# Designing a minibinder for a MarR family regulator

The target, a MarR family winged helix-turn-helix transcriptional regulator from Pseudomonadota (possibly one domain of it): MPNQNRTPTRREVGQQLSFALYSAANRMARLHKPLLEPFGLTFPQYLVMLELFSAAPRAVGDLGTKLGMDTGTITPLLKRLELLGVATRTRDRTDERRVLVALSATGEALRHELWG

The starting binder, 93 residues long: SIEELLKEMIKLAKKIAKAYKKEGSPKGHDRKILLRVIARILEMYLNGKMPKKVVLLWAKRFAKVLKEIDPNNEDVKKLAKLFEELIKKLKEQ

Co-folded model of the target and the binder:
């Protein structure tokens, strides 16, 4: 079993880290599937909800930046959450160029039961 | 009436959630959360806090899910049938 005593290259470290992150993300998604599937929620939608549980209302742009999602990625997720009645989107009263996202009454019920 | 049906469903959902809490397994924990969310959504509709369209969406999903998660549990099967009745009554409004 050679190869354990040398310093890995930067490329080898990057590949190992990339695989570890990918594997961890997949494991996290699998662990949450039994909880989320009954509600018709995907793991990315759940991550959006966790951020909203932590701090709402949130501007769509700030939420996307926090989660590493551009507008084209996060907007469909928010639209689905709104369609399920979990979240609402409203215009920011202080800056009409911004859309704020908040939990609905249904969203607060999920927060209460999922976070306690 | 729909009100009486909702009250029966809420009571049953809470009963099932308590049974799953007592079970203490990982599956029991996830199922307890599901049943508590179900009860809360039904309470919100009963109290006028949820549009019919939204509760109908959730009712259709819960009816399907409840048939699948614990097929040998008589209380869960009963709740699934009550959701089917609720869906029918909601569509008749």
């Amino acid at each position: 079993m050679p190869n354990q005593n040398r310093t890995p290259t930067r490329r080898e470290v990057g590949q190992q880290l990339s695989f570890a992150l990918y594997s961890a993300a997949n494991r996290m998604a699998r662990l949450h599937k039994p909880l989320l599937e009954p509600f018709g929620l995907t793991f990315p939608q759940y991550l959006v909800m966790l951020e909203l549980f932590s701090a709402a209302p949130r501007a769509v742009g700030d939420l996307g930046t926090k989660l590493g999602m551009d507008t084209g990625t996060i907007t469909p997720l928010l639209k689905r959450l709104e369609l399920l009645g979990v979240a609402t989107r409203t215009r920011d009263r202080t800056d009409e160029r911004r859309v704020l996202v908040a939990l609905s009454a249904t969203g607060e019920a999920l927060r209460h039961e999922l976070w306690g | 009436s729909i009100e009486e049906l909702l009250k029966e469903m809420i009571k049953l959902a809470k009963k099932i959630a308590k049974a799953y809490k007592k079970e203490g397994s990982p599956k029991g924990h996830d199922r307890k959360i599901l049943l508590r969310v179900i009860a809360r959504i039904l309470e919100m509709y009963l109290n006028g806090k949820m549009p019919k369209k939204v509760v109908l969406l959730w009712a259709k999903r819960f009816a399907k899910v409840l048939k699948e998660i614990d097929p040998n549990n008589e209380d869960v099967k009963k709740l699934a049938k009550l959701f089917e009745e609720l869906i029918k009554k909601l569509k008749e409004q």

The site spans three stretches of the target: P34 to G40, including the nonpolar L35, P38 and F39; L83 to V86, where a helix runs into a loop; and the helical A105 to L114, including the acidic E113. The binder faces them with helices 2 and 3.

All structures and binding outcomes here are computed, with no experiment behind them. Each variant makes substitutions in the best binder so far, called the reference.

## Variant 1

Binder residues R40, M50 and L57 touch target A109, T106 and L84, respectively. Does the variant with R40Y, M50Q and L57I show enhanced affinity over the starting design?

Result: No, predicted affinity is diminished. No reliable binding arrangement emerges, and the effects of the three substitutions cannot be separated.

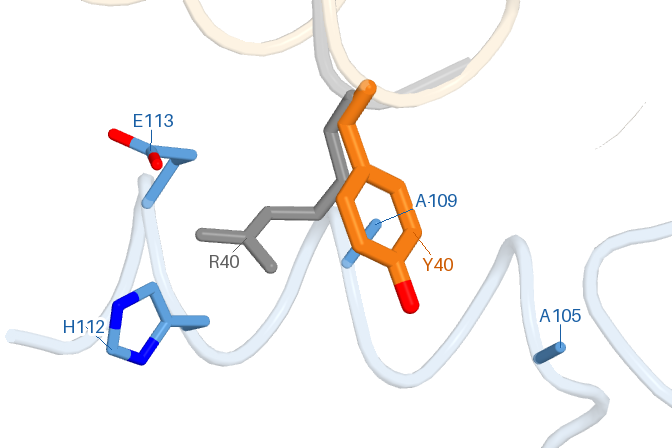
R40Y near target A109, H112 and E113, with the old side chain gray, the new one orange and target residues blue. Here and below, any dashes link polar atoms that lie close in one sampled model; some don't hold up in repeat predictions, and the text doesn't count them.

## Variant 2

R40, on binder helix 2, rests against target A109. With R40Q alone, is binding tightened or loosened?

Result: Loosened, by the look of the prediction, and the binder's placement is uncertain. Glutamine is shorter and neutral, so arginine's reach or its charge near target E113 may matter.

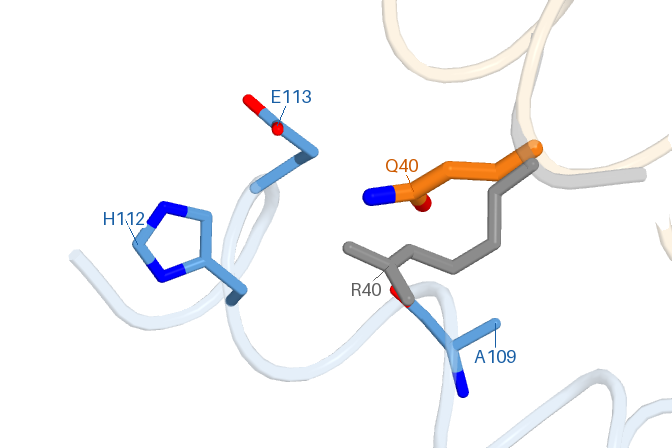
R40Q beside target A109, H112 and E113.

## Variant 3

Binder R36 forms a salt bridge with target E113, while binder R40, V54 and L57 meet target A109, G85 and L84. How do R36A, R40E, V54T and L57A affect the design?

Result: It probably underperforms the reference, by a wide computed margin. No dependable complex is modelled. Removing two positive charges and adding a negative one near target E113 is a plausible cause.

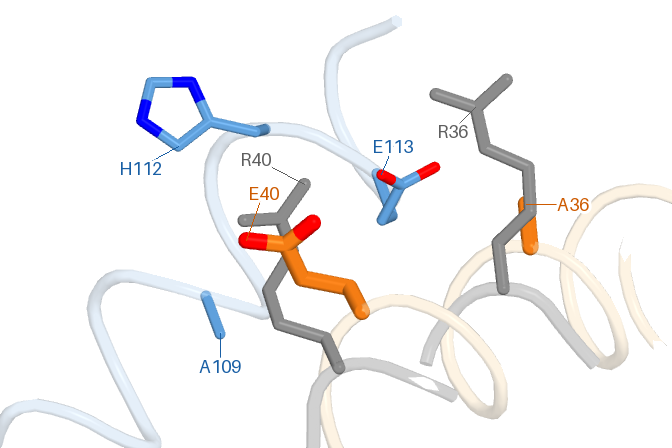
R40E and R36A with target A109, H112 and E113.

## Variant 4

R40E alone reverses the charge of the binder residue lying against target A109. Does this variant show enhanced affinity?

Result: No, predicted affinity is greatly diminished, with no trustworthy placement. Glutamate fares worse here than neutral glutamine, which suggests repulsion from target E113.

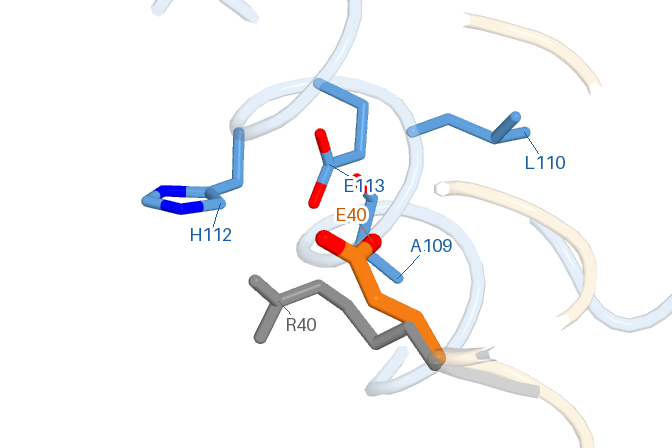
R40E overlaid on the reference pose, near target A109, L110, H112 and E113.

## Variant 5

L57, on binder helix 3, leans on target L84. With L57Q, is binding tightened or loosened?

Result: Tightened, according to the prediction, and this becomes the reference. Q57 hydrogen-bonds to the backbone of target L83 and L84. Binder D30 gains contact with target L35, while binder W58 loses its hydrogen bond to the backbone of target L84. Helix ends often expose carbonyl groups, which glutamine can bond to and leucine's side chain cannot. That likely explains the gain.

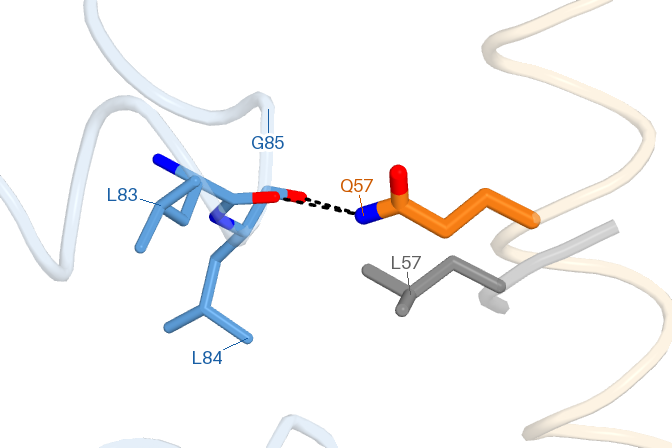
L57Q beside target L83, L84 and G85.

## Variant 6

In the new reference, binder R36 pairs with target E113, binder R40 touches target A109 and H112, and binder R61 lies against target F39. How does the design fare with R36S, R40F and R61L?

Result: It is predicted to fall far short of the reference. The new contacts are unclear, but losing three arginines may weaken attraction to the site's acidic residues.

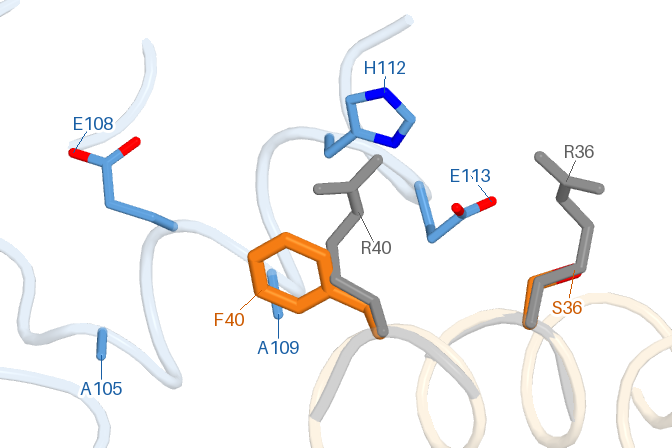
R40F and R36S overlaid on the reference pose, near target A109, H112 and E113.

## Variant 7

R36Q, R40A and R61P replace the same arginines, which together touch target F39, A109, H112 and E113. Is affinity enhanced?

Result: No, it is expected to be much diminished, and no convincing complex forms in the model. Besides the lost charges, proline may disrupt helix 3, since it lacks the backbone NH used in helical hydrogen bonds.

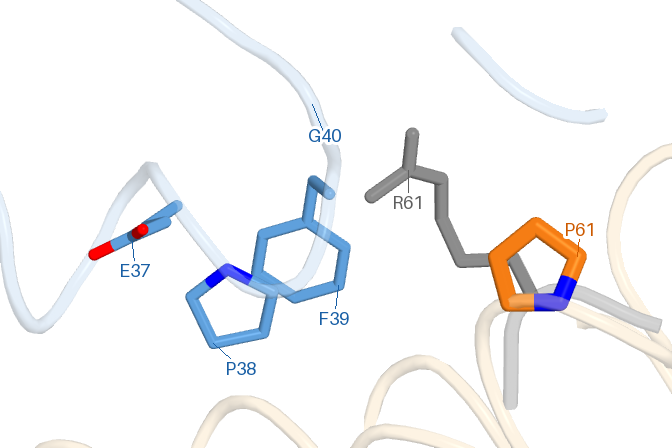
R61P overlaid on the reference pose, near target E37, P38, F39 and G40.

## Variant 8

V65, on binder helix 3, sits against target P38. Does V65P tighten or loosen binding?

Result: Predicted binding is greatly loosened. The binder finds no settled position, perhaps because proline distorts the helix and spoils a close nonpolar fit.

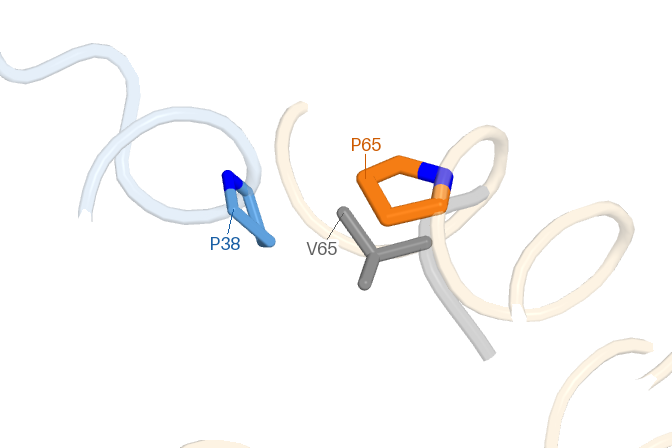
V65P beside target P38.

## Variant 9

W58, on binder helix 3, contacts target F39, V86 and T106, hydrogen-bonding to the last. How does W58Y compare with the reference?

Result: It probably underperforms, with a large computed drop and no reliable placement. Tyrosine is also aromatic, but its smaller ring and differently placed donor may be unable to link these separate stretches of the target.

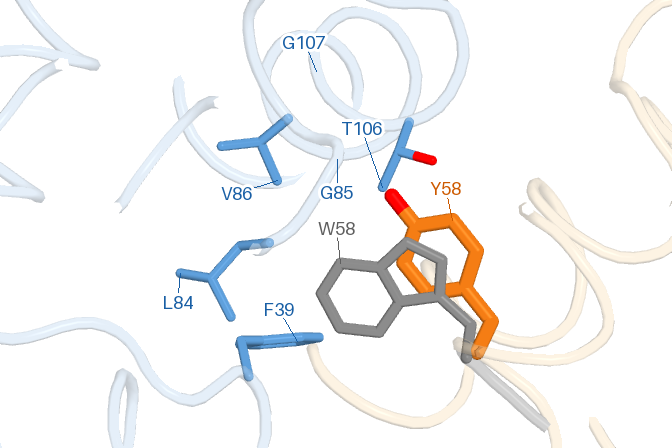
W58Y overlaid on the reference pose, among target F39, L84, V86 and T106.

## Variant 10

Binder L34 covers target P38 and F39, binder V37 meets target F39, L110 and E113, and binder W58 reaches target F39, V86 and T106. Do L34H, V37K and W58E enhance affinity?

Result: No, modelled affinity is sharply diminished, leaving the contacts uncertain. Polar and charged groups are costly to bury, so they probably suit the surroundings of target F39 poorly.

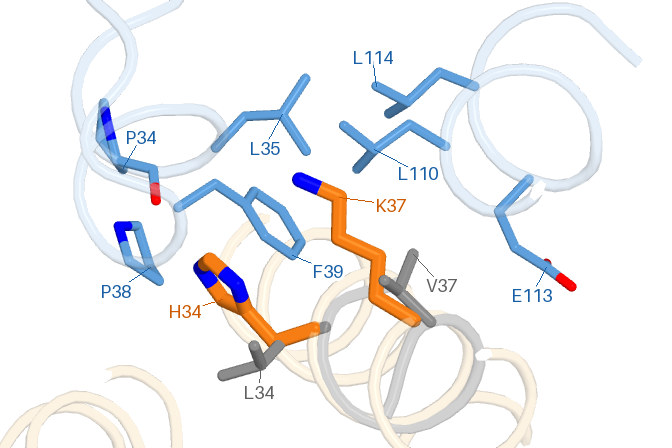
V37K and L34H overlaid on the reference pose, near target P38, F39, L110 and E113.

## Variant 11

Binder D30 touches target L35, and binder M50 touches target A105 and T106. Binder Q57 bonds to the backbone of target L83 and L84, while binder R61 meets target F39. With D30K, M50A, Q57K and R61K, is binding tightened or loosened?

Result: Much loosened, by the look of the prediction, with no clear binding arrangement. Losing glutamine's hydrogen bonds may contribute, though no single substitution can be blamed.

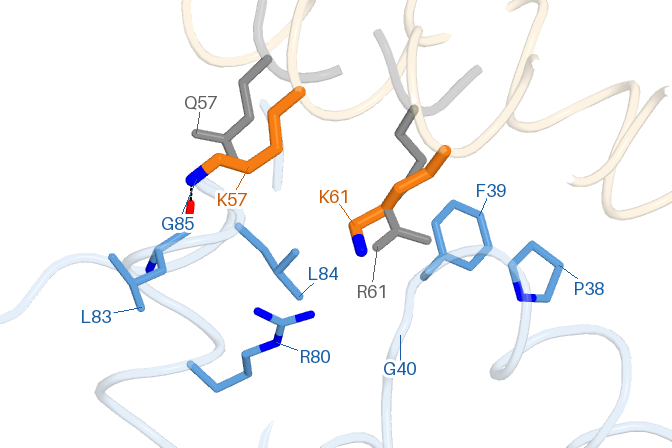
R61K and Q57K with target F39, R80, L83 and L84.

## Variant 12

Binder L34, R61 and F62 all contact target F39, and binder R40 lies along target A109 and H112. What do L34E, R40L, R61Q and F62M do to the design?

Result: It is predicted to underperform the reference heavily and cannot be placed with confidence. The set probably disturbs the packing around target F39 while removing a useful positive charge.

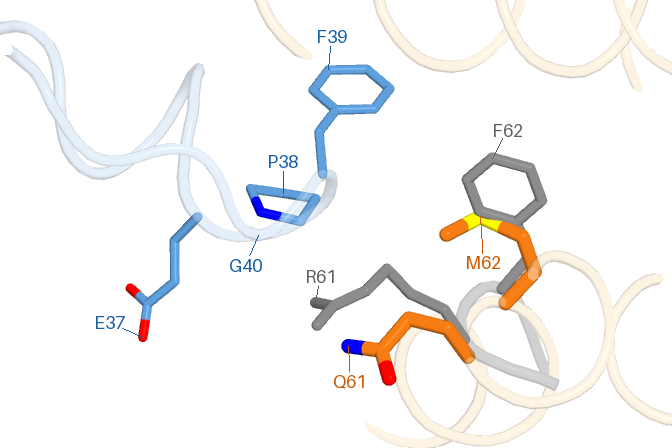
R61Q and F62M overlaid on the reference pose, near target E37, P38, F39 and G40.

## Variant 13

N72 lies in a binder loop and makes no lasting contact with the target. Does the N72G variant show enhanced affinity?

Result: Yes, predicted affinity is enhanced, and N72G joins L57Q in the reference. G72 makes no lasting contact either, so the interface does not explain the gain. Glycine may simply ease the loop's turn.

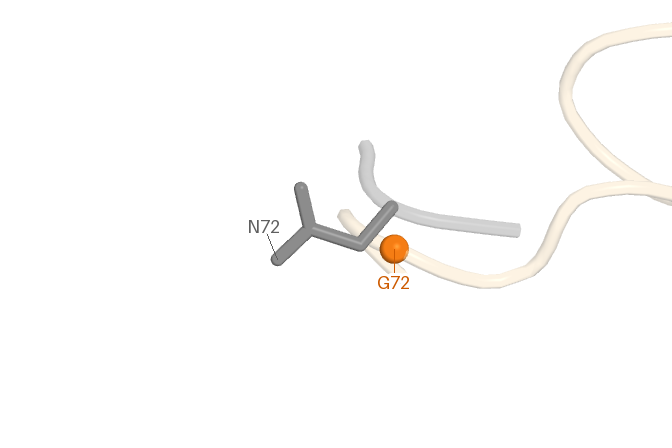
N72G, with no target residue close enough to draw.

## Variant 14

V65L enlarges the binder side chain that meets target P38. Is binding tightened or loosened?

Result: Loosened substantially in the prediction, with no dependable placement. Leucine is nonpolar and favors helices, so shape is the likelier problem. Together with V65P, this suggests a snug fit for valine.

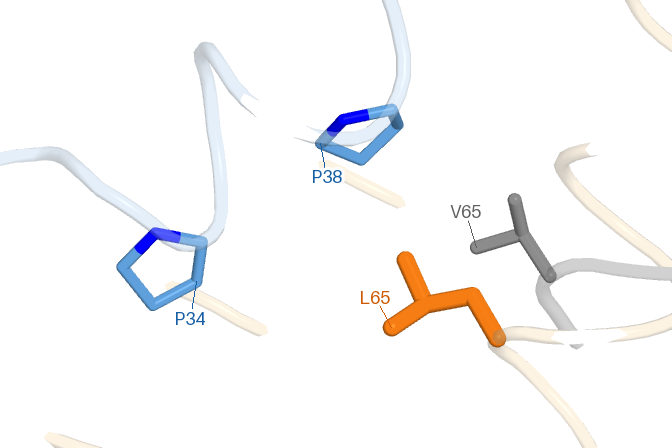
V65L near target P34 and P38.

## Variant 15

On binder helix 2, D30 touches target L35 and M44 touches target A105 and A109. In the following loop, binder M50 meets target A105 and T106. How do D30E, M44A and M50A affect the design?

Result: It probably outperforms the reference, as computed, and all three are carried forward. E30 only grazes target P34, and A44 and A50 just brush target A105 and T106, respectively. Binder V54 gains contact with target G85, while binder L34 loses target P38. The methionines seem dispensable, but these contacts do not clearly explain the improvement.

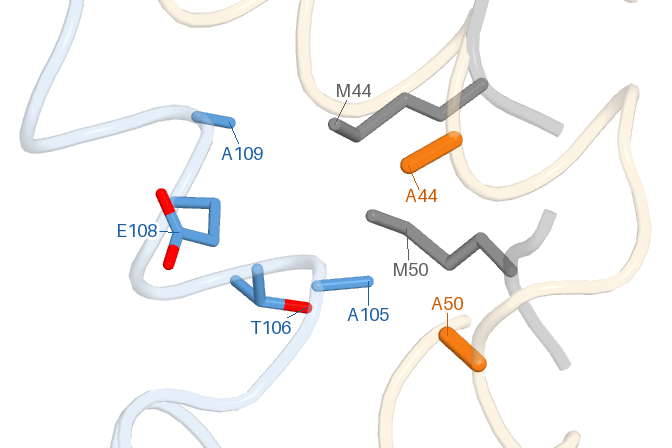
M44A and M50A facing target A105, T106, E108 and A109.

## Variant 16

Binder R40 now forms a salt bridge with target E113 besides touching target A109 and H112. Binder V54 and R61 meet target G85 and F39. Do R40K, V54L and R61V enhance affinity?

Result: No, predicted affinity is greatly diminished, and the bound arrangement is unresolved. Lysine may not reproduce arginine's contacts, leucine may crowd target G85, or valine may fall short of target F39.

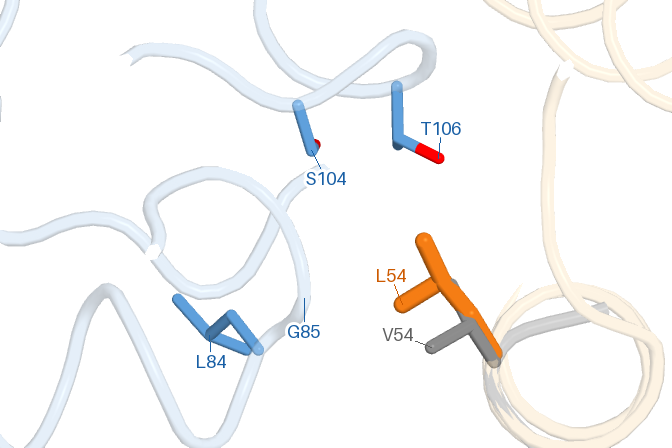
V54L overlaid on the reference pose, near target L84, G85, S104 and T106.

## Variant 17

E23, on binder helix 1, has no persistent contact with the target. With E23M, is binding tightened or loosened?

Result: Seemingly neither, in the prediction, so the reference stays. M23 also fails to engage the target, which probably explains why it matters so little.

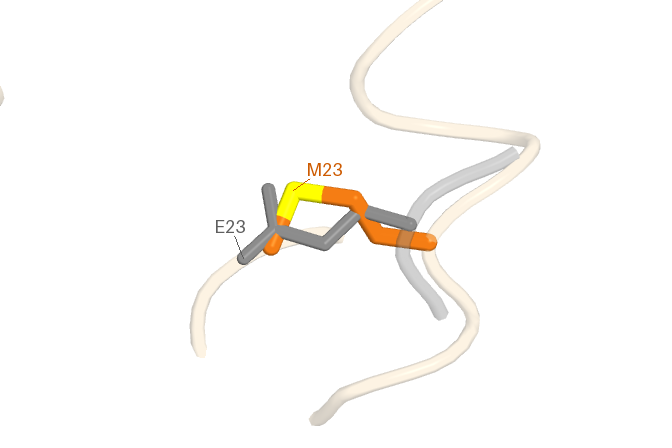
E23M, with no target residue near enough to show.

## Variant 18

Along binder helix 2, I33 touches target L35 and R36 touches target E113. Binder V37 meets target F39, L110 and E113, and binder A44 grazes target A105. How does the design fare with I33V, R36Q, V37A and A44M?

Result: It is expected to underperform the reference by far, with no credible complex. Trimming positions 33 and 37 may hollow out the nonpolar interface, though the other substitutions could contribute.

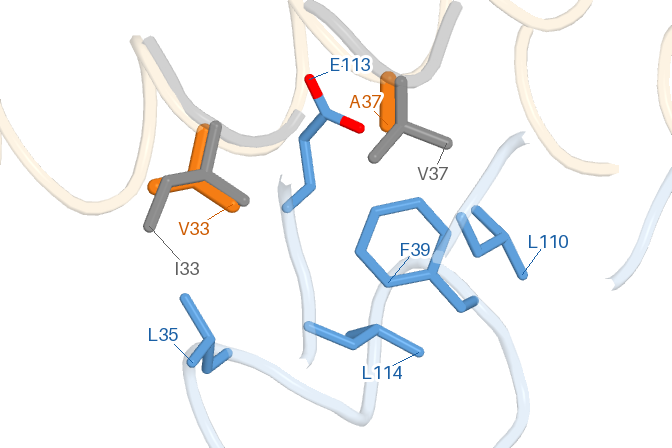
V37A and I33V among target L35, F39, L110 and E113.

## Variant 19

Binder E43 on helix 2, P51 in a loop, and K81 and K91 on helix 4 all lack sustained target contact. Do E43A, P51E, K81E and K91E enhance affinity?

Result: Yes, predicted affinity is enhanced, and all four are kept. None of the new residues engages the target steadily. Elsewhere, binder E30 settles against target P34, binder L34 regains target P38, and binder Q57 recovers a hydrogen bond to the backbone of target L84. The benefit appears indirect and cannot be assigned to one substitution.

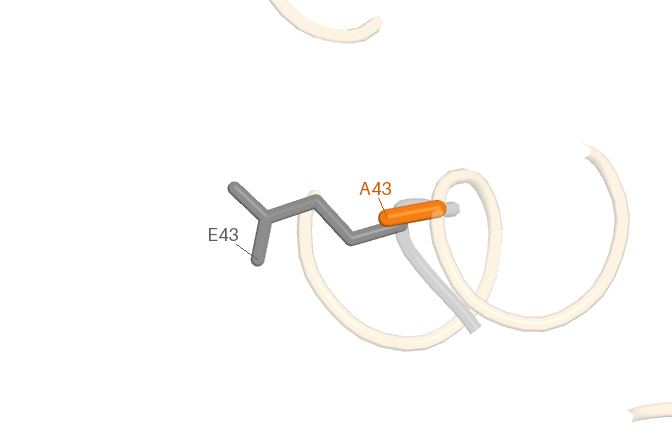
E43A, with no target residue within drawing distance.

## What does this target want from a binder?

Variant 19 is the best design, with predicted binding far better than at the start and a confidently modelled interface. It carries D30E, E43A, M44A, M50A, P51E, L57Q, N72G, K81E and K91E.

Its sequence: SIEELLKEMIKLAKKIAKAYKKEGSPKGHERKILLRVIARILAAYLNGKAEKKVVLQWAKRFAKVLKEIDPGNEDVKKLAELFEELIKKLEEQ

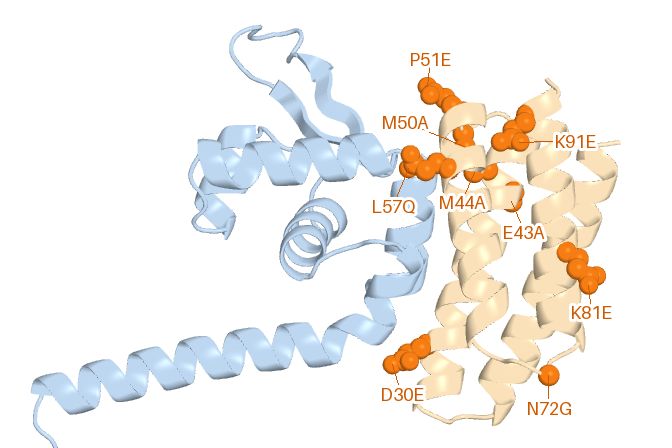
The final complex, with the target pale blue, the binder pale orange and side chains that differ from the start as orange spheres.

The predictions favor a largely nonpolar cradle for target F39, built from binder I33, L34, V37, W58, R61 and F62, with V65 against target P38. Single substitutions support tryptophan at 58 and valine at 65 specifically. Evidence for the others comes from contacts and combined substitutions.

Around that core, they favor arginines at binder positions 36 and 40, both forming salt bridges with target E113, although only position 40 is tested alone. They also favor glutamine at 57, bonding to the backbone of target L83 and L84. Alanine suffices at binder positions 44 and 50, and changes away from the interface, such as N72G, can help.

They disfavor negative charge at binder position 40, proline within helix 3, and even the conservative W58Y and V65L. Less certainly, they argue against shrinking the nonpolar side chains around target F39 or replacing them with charged ones.